The target was the viral A-type inclusion protein from Persicobacter.

Target sequence: MTRNLSIFTLLLFLFSCNSEEKKQKEELQSIYNEVIDIHDEAMPRMGTIVRYQSEIQKLLKDSTSSEEQHAQFRQVNVALLKSEKAMMEWMHHLNTQYDTLDYQEARQYLLEEKNNISAINKMMAEAQEEAKNIIP

Starting nanobody (numbered sequentially, not by an antibody scheme): QVQLVESGGGLVQPGGSLRLSCVDSRSVSNYPLSNWYRQAPGKERELVAALSGVGIELYADSVKGRFTISRDNAKNTVYLQMRDLKPEDTAVYYCNLLSRDGIGPPPWGQGTQVTVSS

Modelled complex:
């Protein structure tokens, strides 16, 4: 009697653990897809940012602009460069080791990378807008 | 088992050209990031080129205008066309391909040696 009840309880426990593991894998996949979606939203900005850097470098070599305009061009170019380097650095780190982590560590890592890529997307958008406002 | 195989390296004179290939034996449906890295002796591995899933190409400053990244999805292959090679391009070159179908980066392959000397 008690042995049969204990076996049934163990089988229910094992089934519940397997269902929880599946939910965890689905959650991690969902967060990963969000990270990649934000990256894919941001990447078209990179083409514009690189183009604006080239245009600003031409303006900095042209002596017809005032020193005040040149200072503004340099400040915006710093912002463009910073946003480009942030994306490059993020892509470098994304290829690191999160698939070797347990569930809680993997979840924390992916949420952190989601926050990081969101911040980079915002930084790129702001630098892009600043450049748009100063390039003739 | 290595899932990424780099090839196409070799010894070349300055100004020469090489085309590197990276083959992924995994079955993947798309590549949101396709990257080439290099590592010279005593230096950190550095990103050289990246190709996004929407077709945006990024290059390290040291290789802009000389290197071109491309992808053939039918062959699960990413290429790095290198032109006007310089001694400072000497390194082991590695690829990394990331898909939406999985979590985590693939293991690094063995790489392919590029040596630029006269």
């Amino acid at each position: 009697m008690t042995r049969n009840l204990s076996i049934f309880t163990l089988l229910l426990f094992l089934f519940s653990c397997n269902s929880e593991e599946k939910k965890q894998k689905e959650e991690l996949q969902s967060i990963y897809n969000e990270v990649i979606d934000i990256h894919d939203e941001a990447m078209p900005r990179m083409g514009t940012i690189v183009r604006y850097q080239s245009e600003i470098q031409k303006l900095l070599k042209d002596s017809t602009s005032s020193e005040e305009q040149h200072a503004q061009f340099r400040q915006v170019n710093v912002a463009l460069l910073k946003s480009e380097k942030a994306m490059m650095e993020w892509m470098h780190h994304l290829n690191t080791q999160y698939d070797t982590l347990d569930y809680q560590e993997a979840r924390q890592y992916l949420l952190e990378e989601k926050n990081n890529i969101s911040a980079i997307n915002k930084m790129m958008a702001e630098a892009q807008e600043e450049a748009k406002n100063i390039i003739p | 088992q290595v899932q990424l195989v780099e090839s196409g390296g070799g010894l070349v004179q300055p100004g020469g050209s090489l085309r590197l290939s990276c083959v992924d034996s995994r079955s993947v449906s798309n590549y949101p990031l396709s990257n080439w890295y290099r590592q010279a002796p005593g230096k950190e591995r550095e990103l050289v080129a990246a190709l996004s899933g929407v077709g945006i190409e990024l290059y390290a400053d040291s290789v802009k205008g000389r290197f071109t990244i491309s992808r053939d999805n039918a062959k699960n292959t990413v290429y790095l066309q290198m032109r006007d090679l310089k001694p400072e391009d000497t390194a082991v070159y590695y690829c990394n391909l990331l898909s939406r179908d999985g979590i985590g980066p693939p293991p690094w392959g063995q790489g392919t040696q590029v040596t630029v000397s006269s």

All structures and binding effects described here were computed and would need to be confirmed by experiment.

## Trial 1: P32F

P32F, in CDR1 of the binder, gave a much higher predicted affinity than the starting design. The proline had packed against target I36 alone, whereas phenylalanine also reached H39 and L94. The larger aromatic ring probably covered more nonpolar surface, outweighing the loss of contacts from binder L33 to target H39 and binder V54 to target P44. This design became the reference.

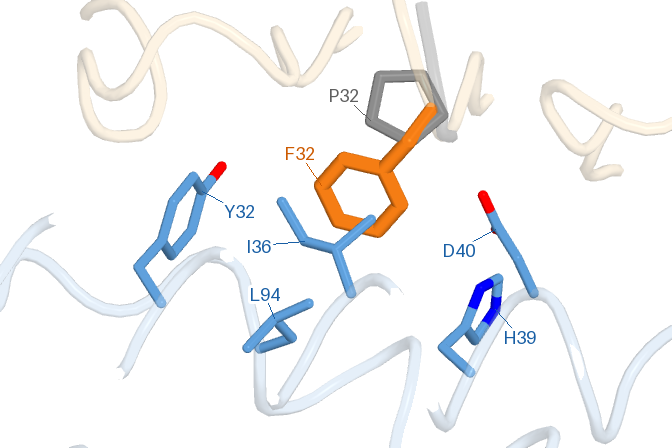
P32F is shown with target Y32, I36, H39, D40 and L94, with the old side chain in gray, the new one in orange and target residues in blue. These views use one predicted model apiece and draw its polar contacts as dashes; the text counts only contacts that most of the models share.

## Trial 2: I56F

Predicted affinity was lower with I56F in CDR2. Isoleucine had rested on target M43 and P44; phenylalanine kept M43 but exchanged P44 for M46 and G47. Elsewhere, binder Y37 gained a hydrogen bond to the target M91 backbone and binder N96 met target N95, while binder L47 lost M91. In this background the ring may have shifted the binder unfavorably. The reference was retained.

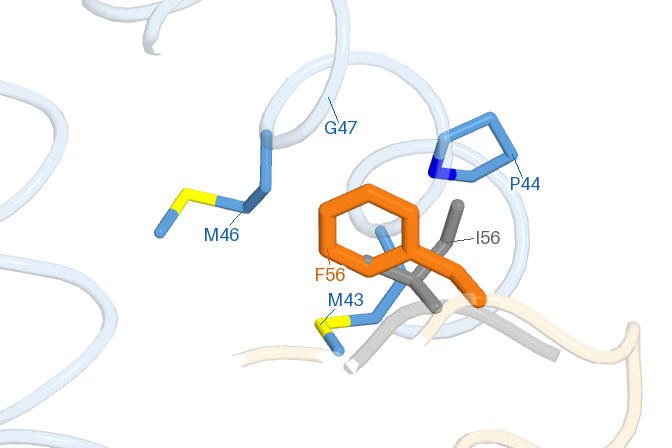
I56F is shown with target M43, P44, M46 and G47.

## Trial 3: V54F+Y59F

The CDR2 pair V54F+Y59F led to a much lower predicted affinity and was discarded. Position 54 packed against target D40 both before and after, and position 59 stayed at the fringe of target M88. These unchanged contacts did not explain the drop, and neither substitution could be singled out.

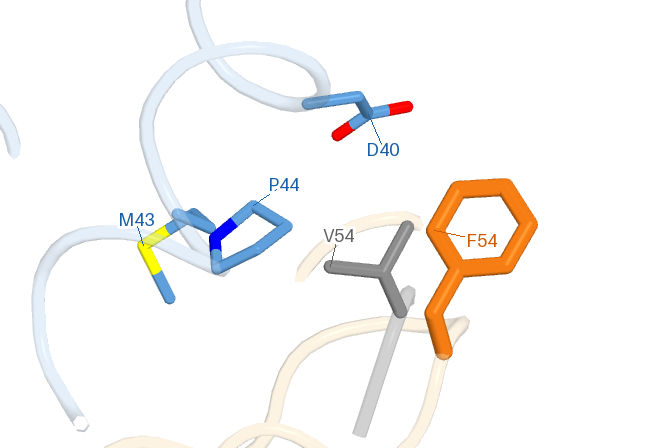
V54F is shown with target D40, M43 and P44.

## Trial 4: G102M

G102M, in CDR3, left predicted affinity essentially unchanged. Glycine had only grazed target Q29, Y32 and Y98. With methionine, a backbone hydrogen bond formed to target Y32, binder I103 packed against that tyrosine, and binder R100 made a backbone hydrogen bond to target Q29. The added contacts brought no evident net benefit, and the reference stood.

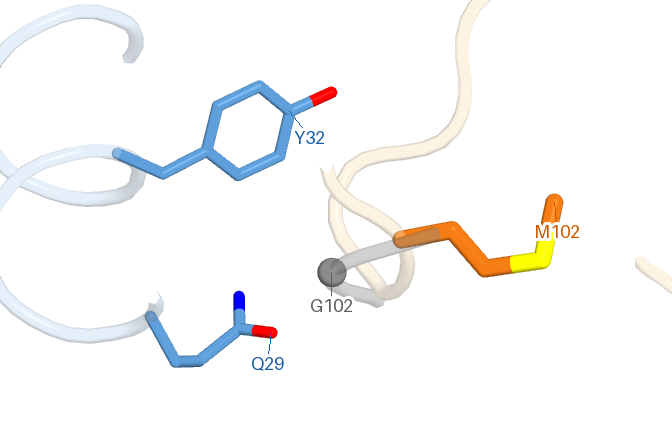
G102M is shown with target Q29 and Y32.

## Trial 5: G104S

With G104S, also in CDR3, predicted affinity was about the same. Serine formed a hydrogen bond to target D99, which glycine had scarcely contacted, and the backbone bond from binder R100 to target Q29 appeared again. Such bonds may gain little when they merely replace bonds to water. The substitution was not kept.

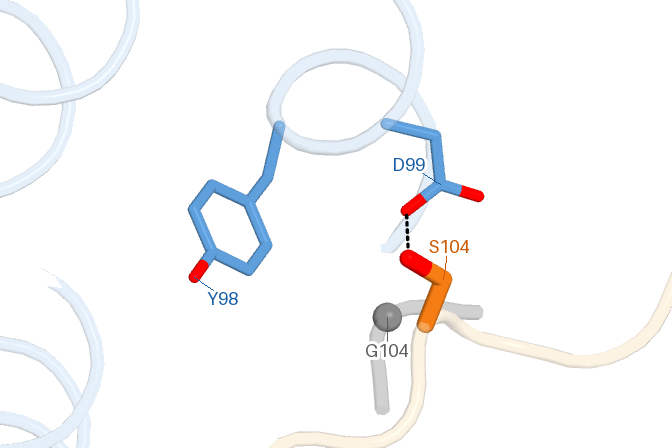
G104S is shown with target Y98 and D99.

## Trial 6: E57P

E57P in CDR2 resulted in higher predicted affinity. Neither residue contacted the target consistently, so the effect appeared indirect. Binder L47 gained packing against target M88 and binder A50 against M91, while binder L58 gained E84 and lost M43. Proline restricts the backbone and may have settled this part of the binder against the target's methionines, although removal of a negative charge could also have mattered. The reference now carried P32F+E57P.

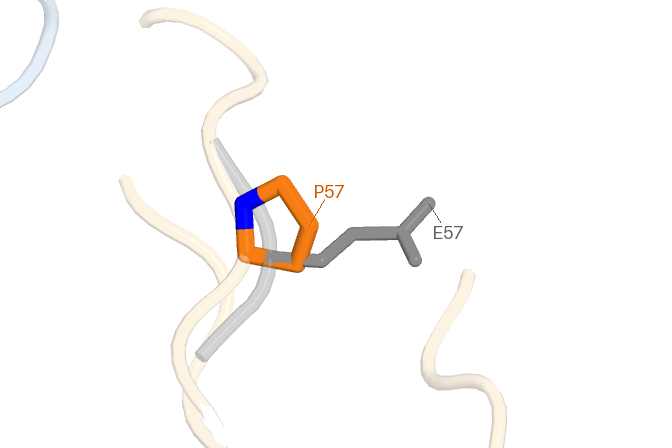
E57P is shown with no target residue near enough to be drawn.

## Trial 7: S52D+G102M

Predicted affinity was far lower for S52D+G102M, spanning CDR2 and CDR3. Serine 52 had packed against target M43, and aspartate added H39, but binder A50 lost target M91 and binder V54 lost D40. Methionine 102 only brushed target Y32. Because G102M alone had been neutral on the earlier reference, the aspartate was the likelier cause, perhaps through placing a charge beside nonpolar M43 and acidic D40. Neither substitution was carried forward.

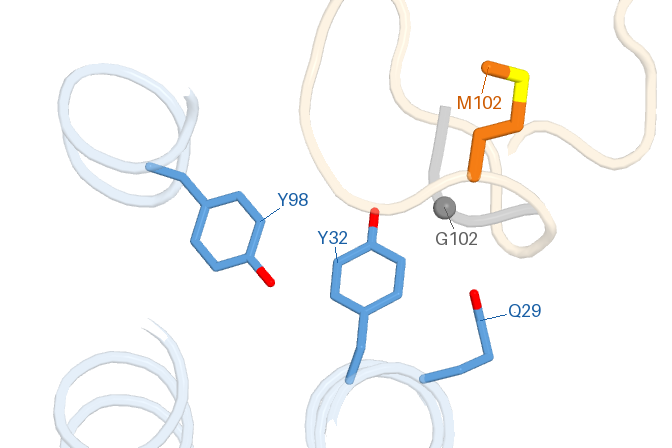
G102M is shown with target Q29, Y32 and Y98.

## Trial 8: V54R

The CDR2 substitution V54R lowered predicted affinity. Valine had packed against target D40, and although arginine could in principle pair with that carboxylate, it made no stable contact with the target. A compact side chain seemed to suit this position better than a large one, consistent with the result for the pair containing V54F. Valine was retained.

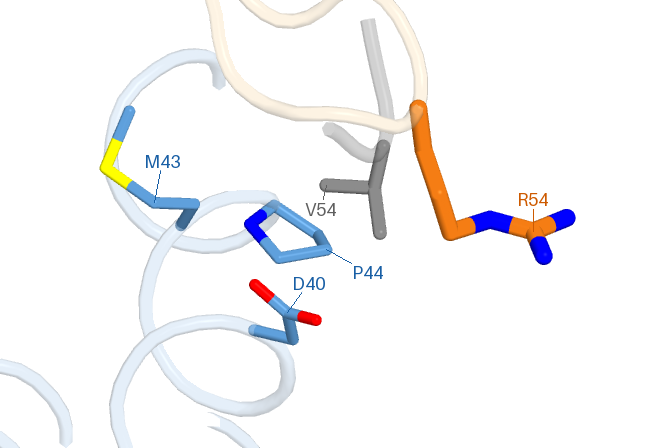
V54R is shown with target D40, M43 and P44.

## Trial 9: L98A

A much lower predicted affinity followed L98A in CDR3. Leucine had packed against target T96, whereas alanine made only marginal contact with Y32 and N95. Binder F32 gained target W90, but binder L47 and A50 both lost M91, and binder L58 lost E84. These distant losses suggested that the leucine helped position the whole binding face, and it was kept.

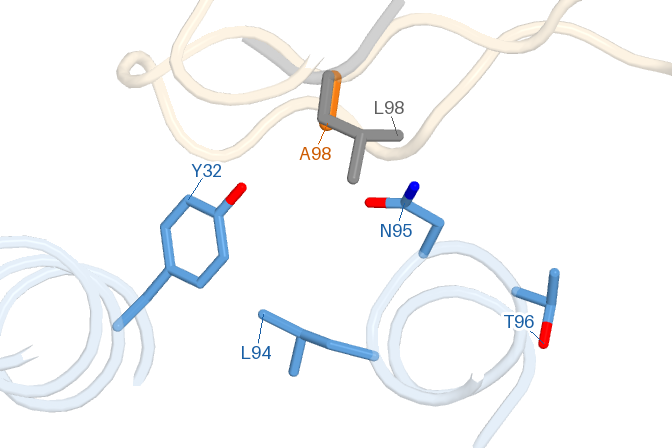
L98A is shown with target Y32, L94, N95 and T96.

## Trial 10: Y59W

Predicted affinity fell with Y59W in CDR2. Tyrosine had lightly touched target E84 and M88, and tryptophan retained only the light contact with M88. Binder A50 lost target M91 and binder L58 lost E84, so the bulkier ring may have disturbed its neighbors while adding no packing of its own. The reference was unchanged.

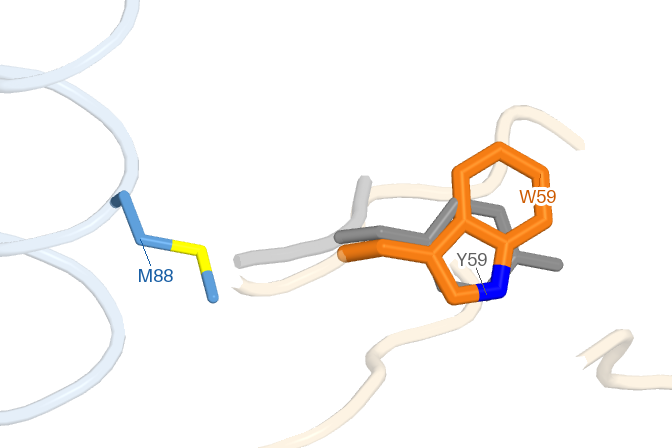
Y59W is shown with target M88.

## Trial 11: L58H+S99F

L58H+S99F, in CDR2 and CDR3 respectively, had a far lower predicted affinity. Leucine 58 had packed against target M46, E84, M88 and M91; histidine added a hydrogen bond to E84 but lost M91. Position 99 kept its backbone hydrogen bond to target Y32, with no new packing from the ring. Binder L47 also lost target M91 and H92. A polar ring among methionines or crowding at position 99 could have been responsible, and the pair was dropped.

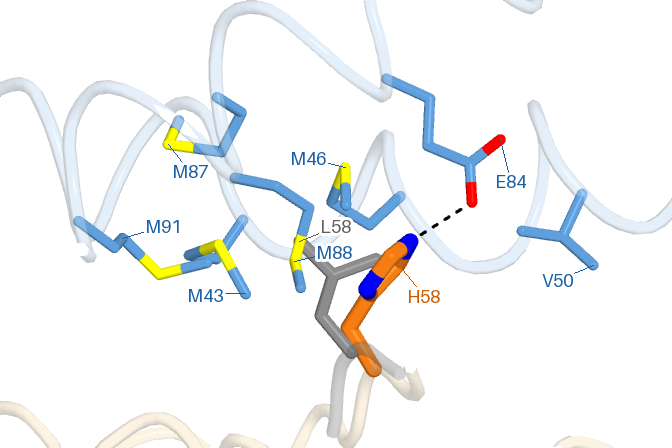
L58H is shown with target M43, M46, V50, E84, M87, M88 and M91.

## Trial 12: L58A+I103L

Predicted affinity was higher with L58A+I103L, again in CDR2 and CDR3. Alanine 58 kept only target M46, giving up E84, M88 and M91, and position 103 had no persistent contact before or after. Binder F32 gained packing against target Y32, and binder R45 formed a backbone hydrogen bond to target H92. The smaller side chain may have let the binder seat differently, but the two substitutions were not tested separately. Both entered the reference.

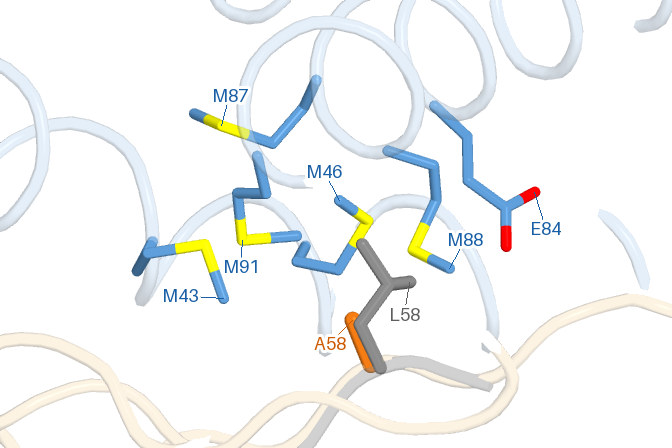
L58A is shown with target M43, M46, E84, M87, M88 and M91.

## Trial 13: I56F+G102L

Combining I56F in CDR2 with G102L in CDR3 raised predicted affinity. Where glycine had skimmed target Y32 and Y98, leucine packed against L28, Q29, Y32 and Y98 and made a backbone hydrogen bond to Q29. Phenylalanine 56 preserved the isoleucine's contacts with target M43 and P44, unlike in trial 2. The salt bridge from binder R100 to target D37 was lost.

The branched leucine plausibly fitted this largely nonpolar patch better than methionine had. However, G102L was never tested alone, and the background had changed since I56F was first tried, so the gain belonged to the pair. Both were adopted into the reference.

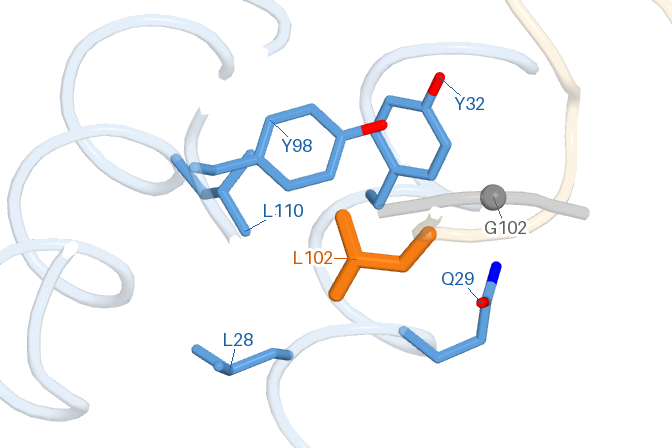
G102L is shown with target L28, Q29, Y32, Y98 and L110.

## Trial 14: S52V

S52V in CDR2 gave lower predicted affinity. Like serine, valine packed against target M43. Binder L33 gained target H39, but binder V54 lost D40 and binder F56 lost M43. The branched side chain probably crowded its neighbors in the loop, and serine was retained.

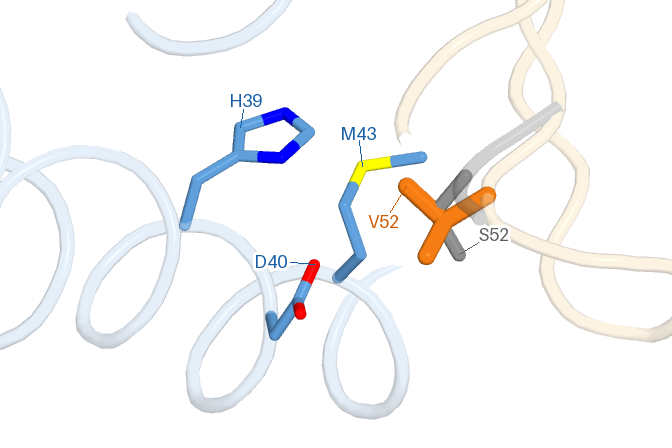
S52V is shown with target H39, D40 and M43.

## Trial 15: S52R

Predicted affinity was also lower with S52R. Serine had contacted only target M43, whereas arginine packed against H39, D40 and M43, formed a salt bridge with D40, and hydrogen-bonded to H39 and the I36 backbone. Binder L33 gained target H39, and binder R100 recovered its salt bridge with target D37. However, binder F32 lost target Y32, H39 and L94, which probably cost more than the new interactions provided. The substitution was rejected.

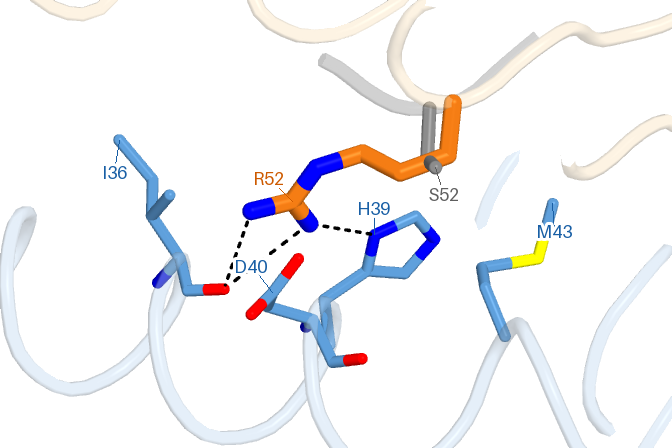
S52R is shown with target I36, H39, D40 and M43.

## Final design

The best design was the reference from trial 13, carrying P32F+I56F+E57P+L58A+G102L+I103L. Its predicted affinity was much higher than that of the starting nanobody, and its interface was modelled with confidence.

Final sequence: QVQLVESGGGLVQPGGSLRLSCVDSRSVSNYFLSNWYRQAPGKERELVAALSGVGFPAYADSVKGRFTISRDNAKNTVYLQMRDLKPEDTAVYYCNLLSRDLLGPPPWGQGTQVTVSS

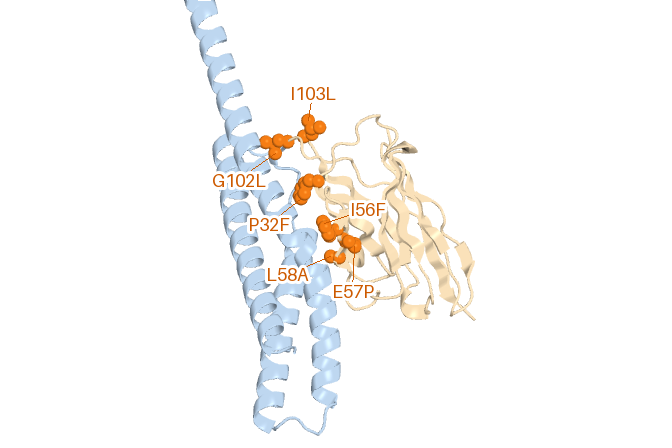
The final complex is shown with the target in pale blue, the binder in pale orange and the side chains that differ from the start as orange spheres.

## What the predictions favored

The predictions favored nonpolar packing against the target's helices. The clearest preference was for an aromatic ring at binder position 32, against target Y32, I36, H39 and L94. Binder L33, L47 and A50 covered target M91, with L47 also reaching M88 and H92. In CDR3, leucine was preferred to alanine at 98, and L102 lay against target L28, Q29, Y32 and Y98. Salt bridges from binder R100 to target D40 and binder K64 to target E84 remained in the final design but were not tested directly.

In CDR2, the predictions favored small serine at 52, compact valine at 54, proline at 57 and tyrosine at 59. F56, A58, L102 and L103 were supported only in pairs. Changes to avoid were larger or charged side chains at 52 and 54, tryptophan at 59, and any that loosened the packing of binder F32 or the coverage of target M91 without compensation. Added hydrogen bonds and salt bridges did not by themselves ensure higher predicted affinity.